# Side chains at the interface between a minibinder and a flagellar protein

The binder covered a surface of helices and loops on a flagellar protein from Priestia koreensis. That surface mixed arginines and a lysine with a few aspartates and several exposed aromatic rings. The binder itself was a helical protein of 94 residues.

Target sequence: MSEVANCPSCNQLFMKTAFRSMCDSCRKEEDRQFDLVYSFMRKRENRMATSHQITDATGVTEEMIFRFVKQGRLQITKFPNLGYPCDQCGALISQGKICDGCRNSLQRDLTSLADQEKKEESRRSNRGAYHTKNFNES

Starting binder sequence: QLLTIEAIIRAIREEFGDEDRYYALEGKLRTIAFDLEDDDDDDDDDDAEDAEQEARQIFDKLERLAASSRQRQFLRQLRSMFIQAIREFRRRRQ

In silico complex, binder last:
Amino acid sequence: MSEVANCPSCNQLFMKTAFRSMCDSCRKEEDRQFDLVYSFMRKRENRMATSHQITDATGVTEEMIFRFVKQGRLQITKFPNLGYPCDQCGALISQGKICDGCRNSLQRDLTSLADQEKKEESRRSNRGAYHTKNFNES
Amino acid sequence: QLLTIEAIIRAIREEFGDEDRYYALEGKLRTIAFDLEDDDDDDDDDDAEDAEQEARQIFDKLERLAASSRQRQFLRQLRSMFIQAIREFRRRRQ
Repeated sequence: MSEVANCPSCNQLFMKTAFRSMCDSCRKEEDRQFDLVYSFMRKRENRMATSHQITDATGVTEEMIFRFVKQGRLQITKFPNLGYPCDQCGALISQGKICDGCRNSLQRDLTSLADQEKKEESRRSNRGAYHTKNFNES
Repeated sequence: QLLTIEAIIRAIREEFGDEDRYYALEGKLRTIAFDLEDDDDDDDDDDAEDAEQEARQIFDKLERLAASSRQRQFLRQLRSMFIQAIREFRRRRQ
């Protein structure tokens, strides 16, 4: 359960556990930045702020704010203009790694690639078998 | 008042650190404090009872995440303090 590891933020050695994935110093700095953001946003006039507006007001980077949203520390039910970017297209989402549009597009592309692999296998008919991935869209 | 609730959340944070399931529960505890402070909800006394019930549910989940009986005992202590802080916050608004 416990093991020595390198902190992903500062590369210093620390005791990694089920409950600790970074060193204590980096964790406390993230907590300080979170507290700055939360103090800004708990004010009624700031509840509709975008991550850009929060960065302008607090100096905390948009990437860090996105991290707080992704972690659930900032609940989008209370802060509706927050979110984090889809890894593919940059559209703000509230869960997962890619938006539904990019997920559907990727599924279509993989299906098309599998069909092309079948056509190439048929043309090579005397080359011997190779594994191809077949994807169900269900 | 809110400083007391904040201190309790910070104490829980020190026990669990940066685990993602804890962070989501921390966020929910903070929304309880947020809703207590919000004037839009202060004309409905049922919100106070809902806040206590939600807090108990969150602390039940935190106790299930705990790795040791010492952590669970500490969390039960913090639960009592959090519930008392909710009640004290409501009393001062009367």

All structures and changes in binding described here were computed, and none was checked by experiment. Each mutant was built on the running best and compared with it. Mutations always refer to the binder, and target residues are labelled as such.

## Helices 1 and 2 across the charged and aromatic surface

The first mutant combined E14F, A24M and D40Y, and was predicted to bind less strongly than the starting design. Binder E14, in helix 1, had formed a salt bridge with target R27. Binder A24 in helix 2 had only grazed target Q71, G72 and Q75, as loop residue D40 had grazed target R44. The mutant could not be placed reliably on the target, so lost charge and added bulk both remained possible causes.

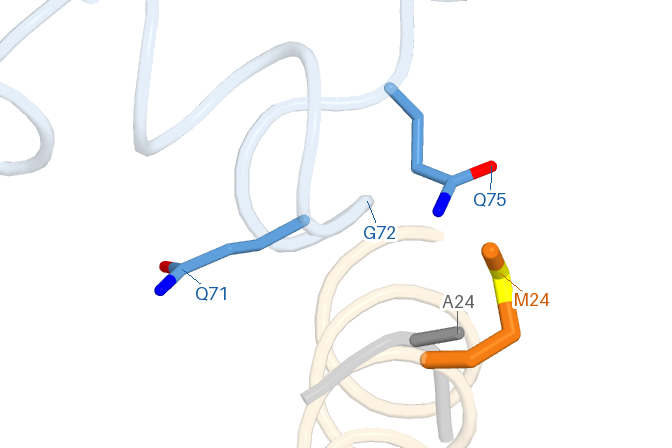
A24M is shown near target Q71, G72 and Q75, with the old side chain gray, the new one orange and target residues blue. Each close-up shows one of several predicted models, with close polar atoms joined by dashes; the description keeps to bonds found in a majority of the models.

When R30E was applied, predicted binding weakened sharply, and no dependable model of the complex emerged. Binder R30, in helix 2, had rested against target F34 and Y38, with a backbone hydrogen bond to the latter. A carboxylate was probably a poor partner for those rings and for nearby target D35.

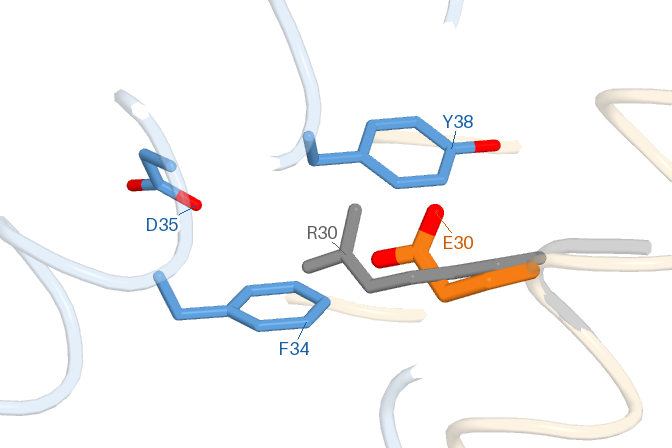
R30E is shown with target F34, D35 and Y38.

The E6S mutant was expected to bind less tightly than the running best. Binder E6, in helix 1, had sat close to the like charge of target D35, so its removal might have seemed helpful. Yet the mutant's position on the target was uncertain, and that repulsion did not explain the loss.

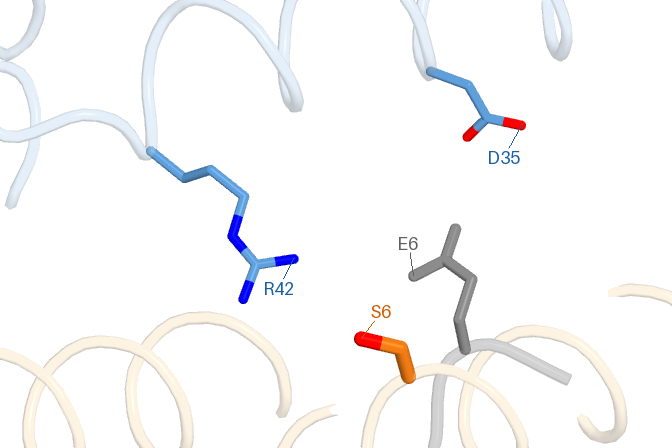
E6S is shown with target D35 and R42.

Together, E14Q, D20Y and Y23L kept predicted binding about steady. Binder Q14 exchanged the salt bridge with target R27 for a backbone hydrogen bond to target R20. In helix 2, binder Y20 still only brushed target Q71, while L23 lay against target Q71 and R73 as the tyrosine had, suggesting that a ring was not essential. Binder R13 lost its salt bridge with target D35 and came near the like charge of target R27. The mutations were not kept.

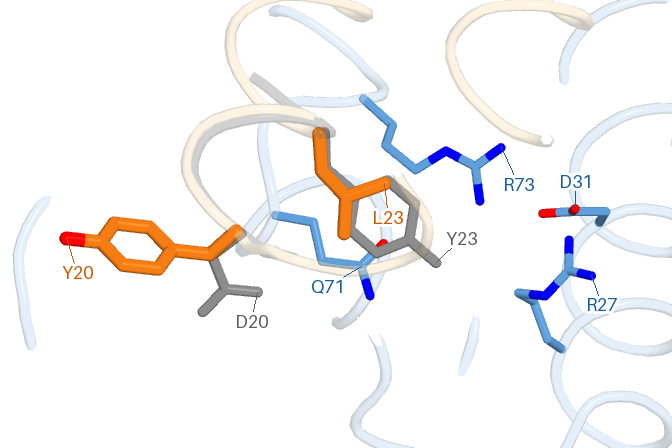
Y23L and D20Y are shown with target R27, D31, Q71 and R73.

Assessed next, R10H was predicted to bind about as strongly as the running best. Binder R10, in helix 1, had paired with target D35, which the shorter, mostly neutral histidine scarcely reached. That salt bridge apparently added little, perhaps because binder R13 also paired with the same aspartate. The starting design stayed in place.

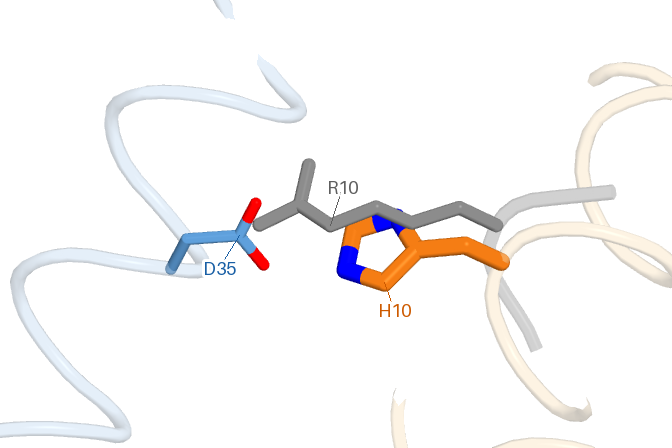
R10H is shown with target D35.

With Y23D, A24I and K28M, all in helix 2, modelled binding weakened and no reliable arrangement was found. Binder Y23 had leaned on target Q71 and R73, whereas A24 and K28 had made only glancing contacts around target Q75. Aspartate may have lacked the nonpolar surface shared by tyrosine and leucine, or isoleucine may have crowded the target. This mutant could not separate those possibilities.

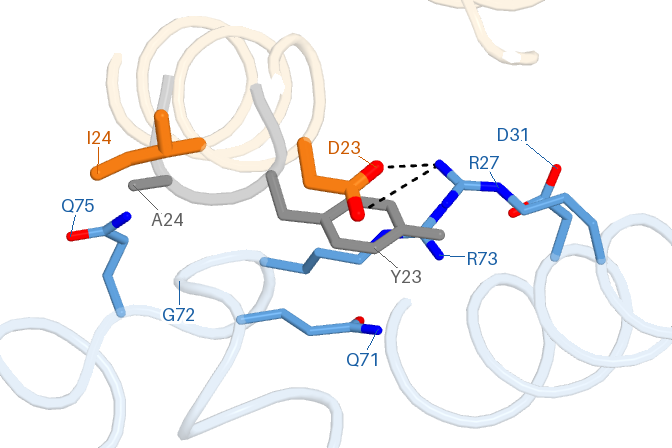
Y23D and A24I are shown with target R27, D31, Q71, G72, R73 and Q75.

The F34E mutant was predicted to bind far less tightly, and it found no convincing place on the target. Binder F34, in helix 2, had nestled among target R42, R47, K78 and F79. So many positive charges might seem to invite glutamate, but arginine and lysine also have long hydrocarbon stems. Together with the target phenylalanine, these probably made a site that preferred a hydrophobic occupant.

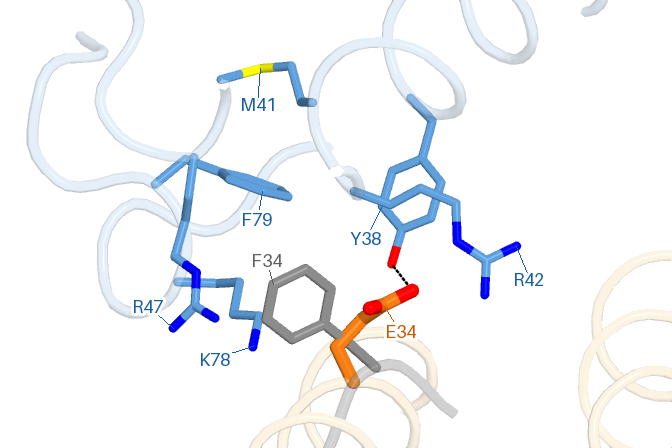
F34E is shown with target Y38, M41, R42, R47, K78 and F79.

## Around the loop at target F19 and along its flanking helices

Here E19D raised predicted binding, and it entered the running best. In the loop between binder helices 1 and 2, both glutamate and aspartate lay against target F19, so the contacts offered no explanation. Aspartate keeps the charge on a shorter side chain and often suits turns, which may have steadied the loop.

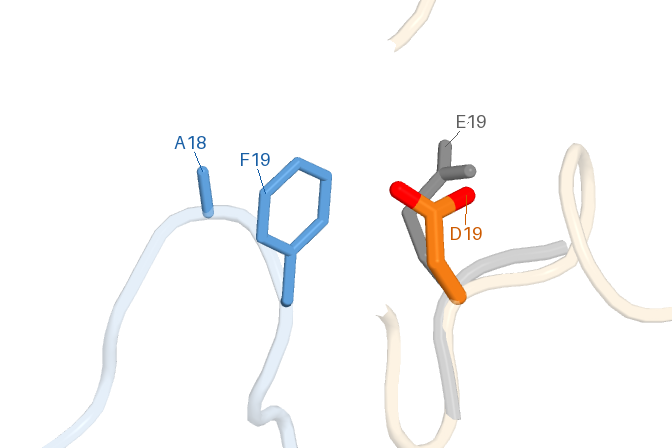
E19D is shown with target A18 and F19.

A mutant carrying D20E and R92E was computed to bind more strongly, and both mutations were carried forward. Binder position 20, at the start of helix 2, skimmed target Q71 before and after, while position 92 in helix 4 made no lasting contact. Better helix formation by glutamate, or a more negative binder facing a basic surface, could have helped, but neither mutation was tested alone.

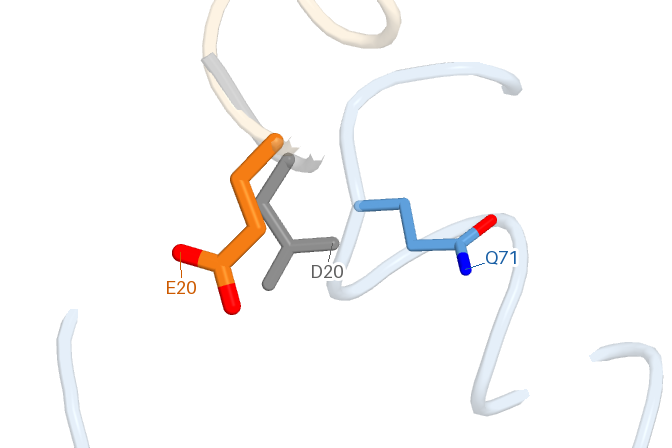
D20E is shown with target Q71.

When R13H and R30F were applied, predicted binding stayed about level. Binder H13 remained against target D31 and hydrogen-bonded to it, shedding both a salt bridge with target D35 and a repulsion from target R73. Binder F30 still covered target F34 and Y38, but lost the backbone hydrogen bond and the salt bridge that R30 had by then formed with target D35. Binder E6 picked up target Y38, while contacts around target F19 rearranged. Gains and losses may have balanced, and the pair was set aside.

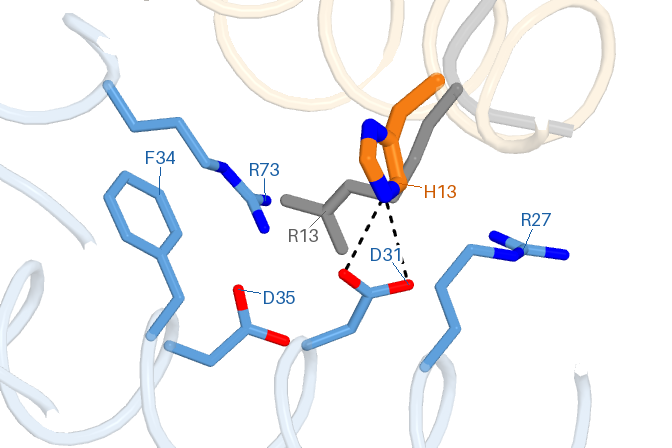
R13H is shown with target R27, D31, F34, D35 and R73.

The E15D, E37Q and L65W mutant was expected to bind much less tightly than the running best. Binder Q37, in helix 2, gave up the salt bridge with target R42. Binder positions 15 in helix 1 and 65 in helix 3 lost their faint contacts around target F19, where binder E20 took over from F16 and D18. The missing charge pair may have mattered, but a bulky tryptophan could also have disturbed the fold.

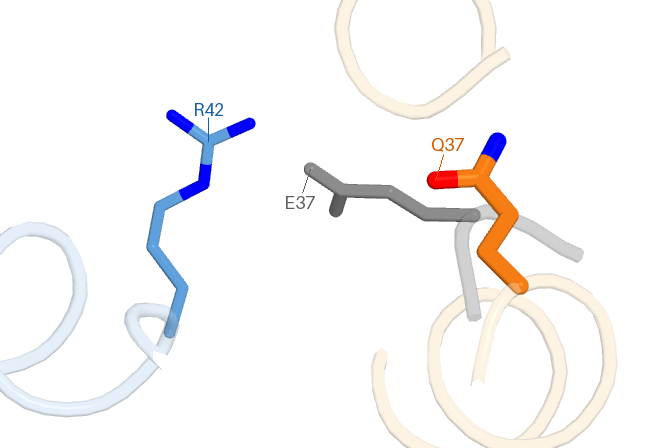
E37Q is shown with target R42.

Here E26L raised modelled binding and joined the running best. Binder E26, in helix 2, had formed a salt bridge with target R73, whereas leucine made no persistent target contact. Meanwhile binder E20 settled against target F19 and hydrogen-bonded to the backbone of target F19 and S21, as binder E14, F16 and D18 lost contacts there. The benefit was probably indirect, perhaps from a steadier helix or a better seating on the target. A salt bridge had not guaranteed that a residue was the best choice.

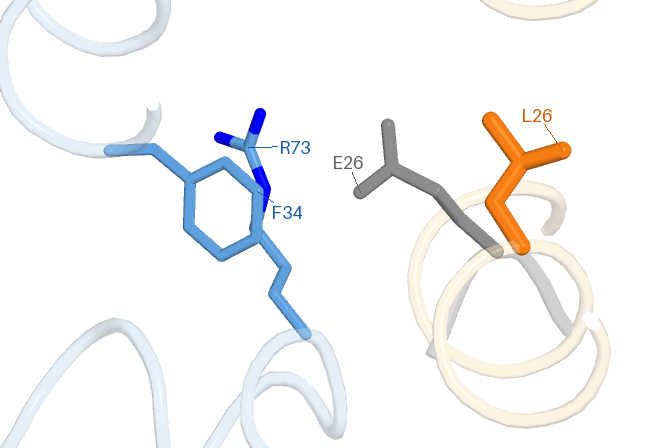
E26L is shown with target F34 and R73.

Assessed alone, I12V was predicted to bind far less strongly. Neither side chain at this helix 1 position kept contact with the target, so the interface did not explain the drop. Removing one carbon may have loosened the binder's internal packing.

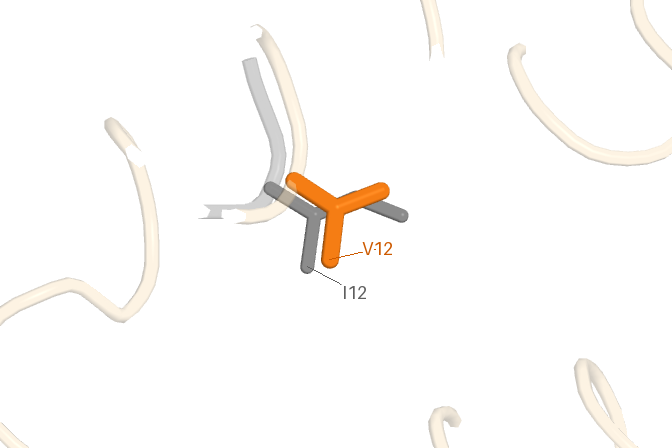
I12V is shown, with no target residue close enough to be drawn.

## Helix 2 along target Y38, Q75 and K78

When R30I and F34L were applied, predicted binding remained about the same, and the pair was not adopted. Binder I30 rested on target F34 and Y38, as arginine had. Binder L34 preserved the contacts with target R42, R47, K78 and F79 and added target Y38. In the loop region, binder D18 engaged target S21 and R27 as E20 let go of target F19 and S21. Both mutated sites seemed to accept aliphatic side chains, in contrast to glutamate.

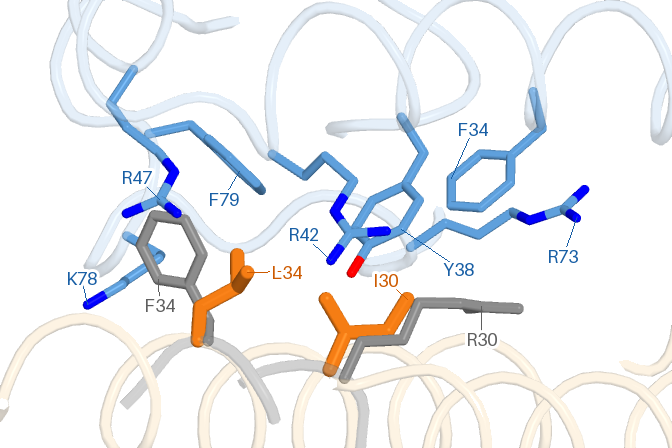
F34L and R30I are shown with target F34, Y38, R42, R47, R73, K78 and F79.

The T31N and Q77R mutant was computed to bind far less tightly. Binder N31, in helix 2, lay against target Q75 and K78 just as threonine had, and position 77 in helix 4 stayed off the interface. Binder E20 lost a hydrogen bond to the backbone of target S21. These small differences did not account for so large a fall, and neither mutation could be singled out.

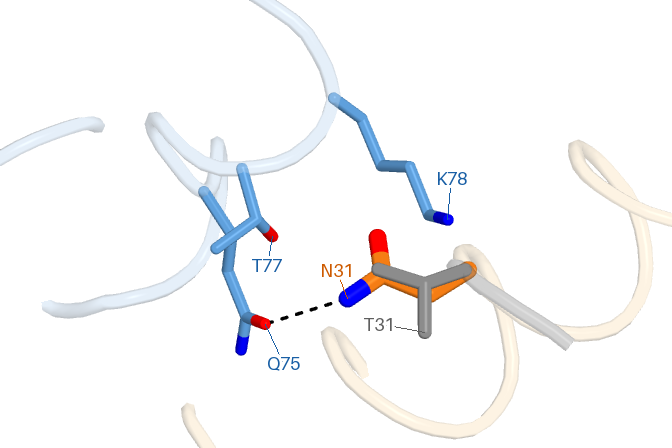
T31N is shown with target Q75, T77 and K78.

Together, G17A, A24P and F34L raised predicted binding, and all three were retained. In the binder loop, A17 pressed against target R27, which glycine had hardly reached. Binder P24 kept only light contact with target Q71, G72 and Q75, and L34 again added target Y38 to its neighbours. Binder E20 gained packing against target S21, while T31 lost it against target K78. Alanine and proline both restrict the backbone and may have stiffened this region, although no mutation's share was isolated.

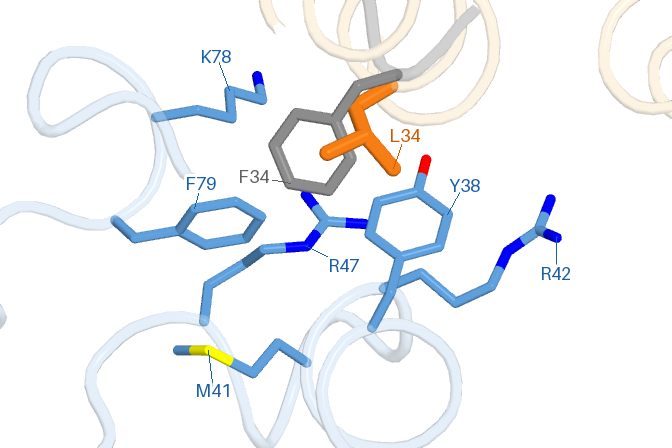
F34L is shown with target Y38, M41, R42, R47, K78 and F79.

Assessed on this new background, R30I with K61Q was predicted to bind about as strongly, so the running best stood. Isoleucine again covered target F34 and Y38, and binder position 61 in helix 3 stayed clear of the target. Binder E6 gained contact with target Y38, and T31 shifted from target Q75 to K78. Packing at binder position 30 again appeared to matter more than positive charge.

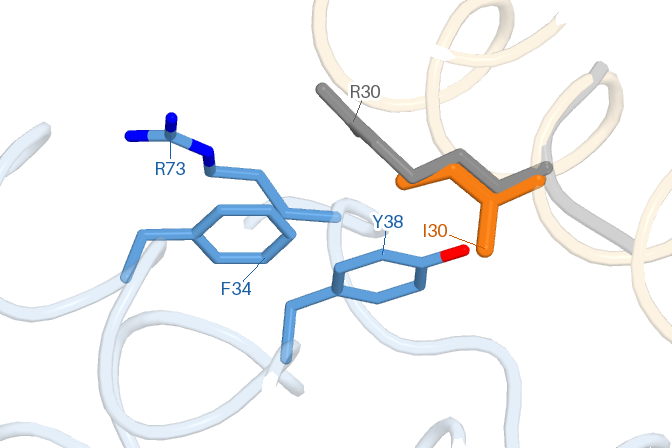
R30I is shown with target F34, Y38 and R73.

With R30I, D35S and E37D, all in helix 2, modelled binding weakened greatly. Binder I30 kept its aromatic partners, but S35 lost the salt bridge with target K78. Binder D37, replacing a glutamate by then only loosely engaged, formed a salt bridge with target R47 and a backbone hydrogen bond to target R44, which also paired with binder D39. Farther away, binder R10 lost target D35, and E20 lost packing against target R20 and S21. New charge pairs at one end may have come at the cost of fit elsewhere.

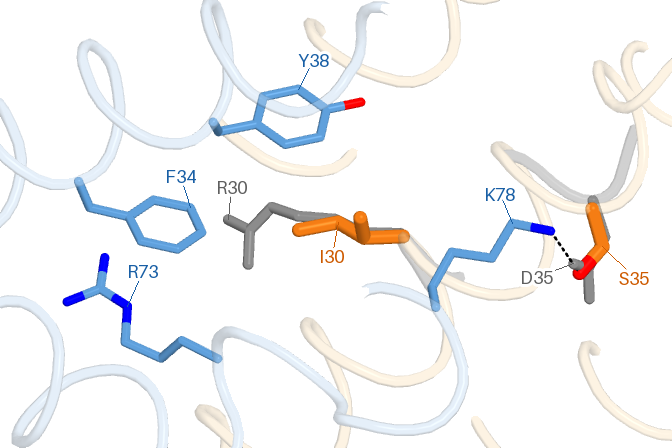
R30I and D35S are shown with target F34, Y38, R73 and K78.

The T31N and D35S mutant was expected to bind about as tightly as the running best, and was not kept. Binder N31 hydrogen-bonded to target Q75 and T77 and lay against target K78, while S35 replaced the salt bridge to that lysine with a hydrogen bond. Binder L34 lost contact with target R47, and D38 lost its pairing with target K78. Both mutations had appeared in much poorer mutants, so their effects probably depended on their companions and background.

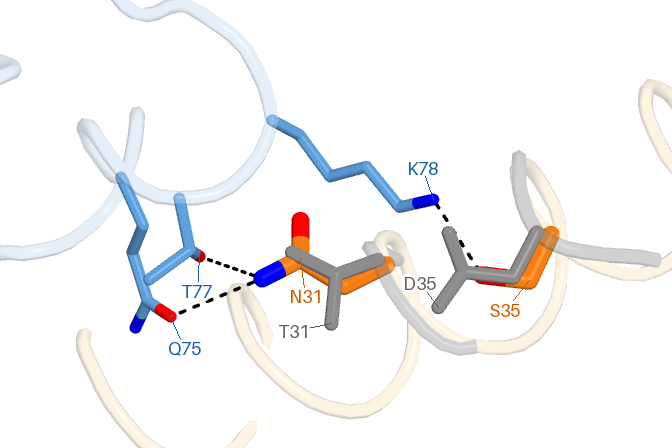
T31N and D35S are shown with target Q75, T77 and K78.

## What this target wants from a binder

The best design overall carried G17A, E19D, D20E, A24P, E26L, F34L and R92E. It was predicted to bind far better than the starting design, with a confidently modelled interface.

Final binder sequence: QLLTIEAIIRAIREEFADDERYYPLLGKLRTIALDLEDDDDDDDDDDAEDAEQEARQIFDKLERLAASSRQRQFLRQLRSMFIQAIREFRRERQ

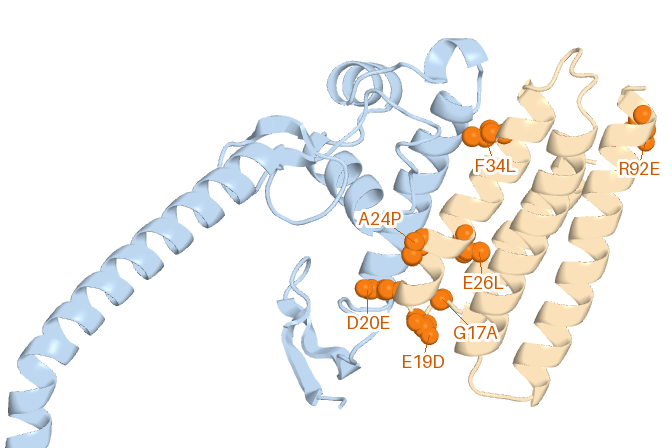
The whole final complex is shown with the target pale blue, the binder pale orange and the side chains that differ from the start as orange spheres.

The predictions favored nonpolar packing along binder helix 2. Position 34 suited leucine or phenylalanine among target R42, R47, K78 and F79. Position 30 accepted arginine, isoleucine or phenylalanine over target F34 and Y38, and position 23 accepted tyrosine or leucine against target Q71 and R73. Leucine was preferred to glutamate at position 26.

Near the binder loop, the favored combination placed A17 against target R27, D19 against target F19, and E20 along target F19 to S21, followed by P24. Several of these arrived in groups, so their individual value remained uncertain.

Complementary charges surrounded this packing in the best model. Binder R10 and R13 met target D35, binder E6 met target R42, and binder D35, D38 and D40 engaged the basic patch of target R44, R47 and K78. Some pairs appeared replaceable, including those made by binder R10 and D35.

Above all, the predictions argued against glutamate at binder positions 30 and 34. They also disfavored serine at position 6, and valine at position 12 even though it lay away from the target.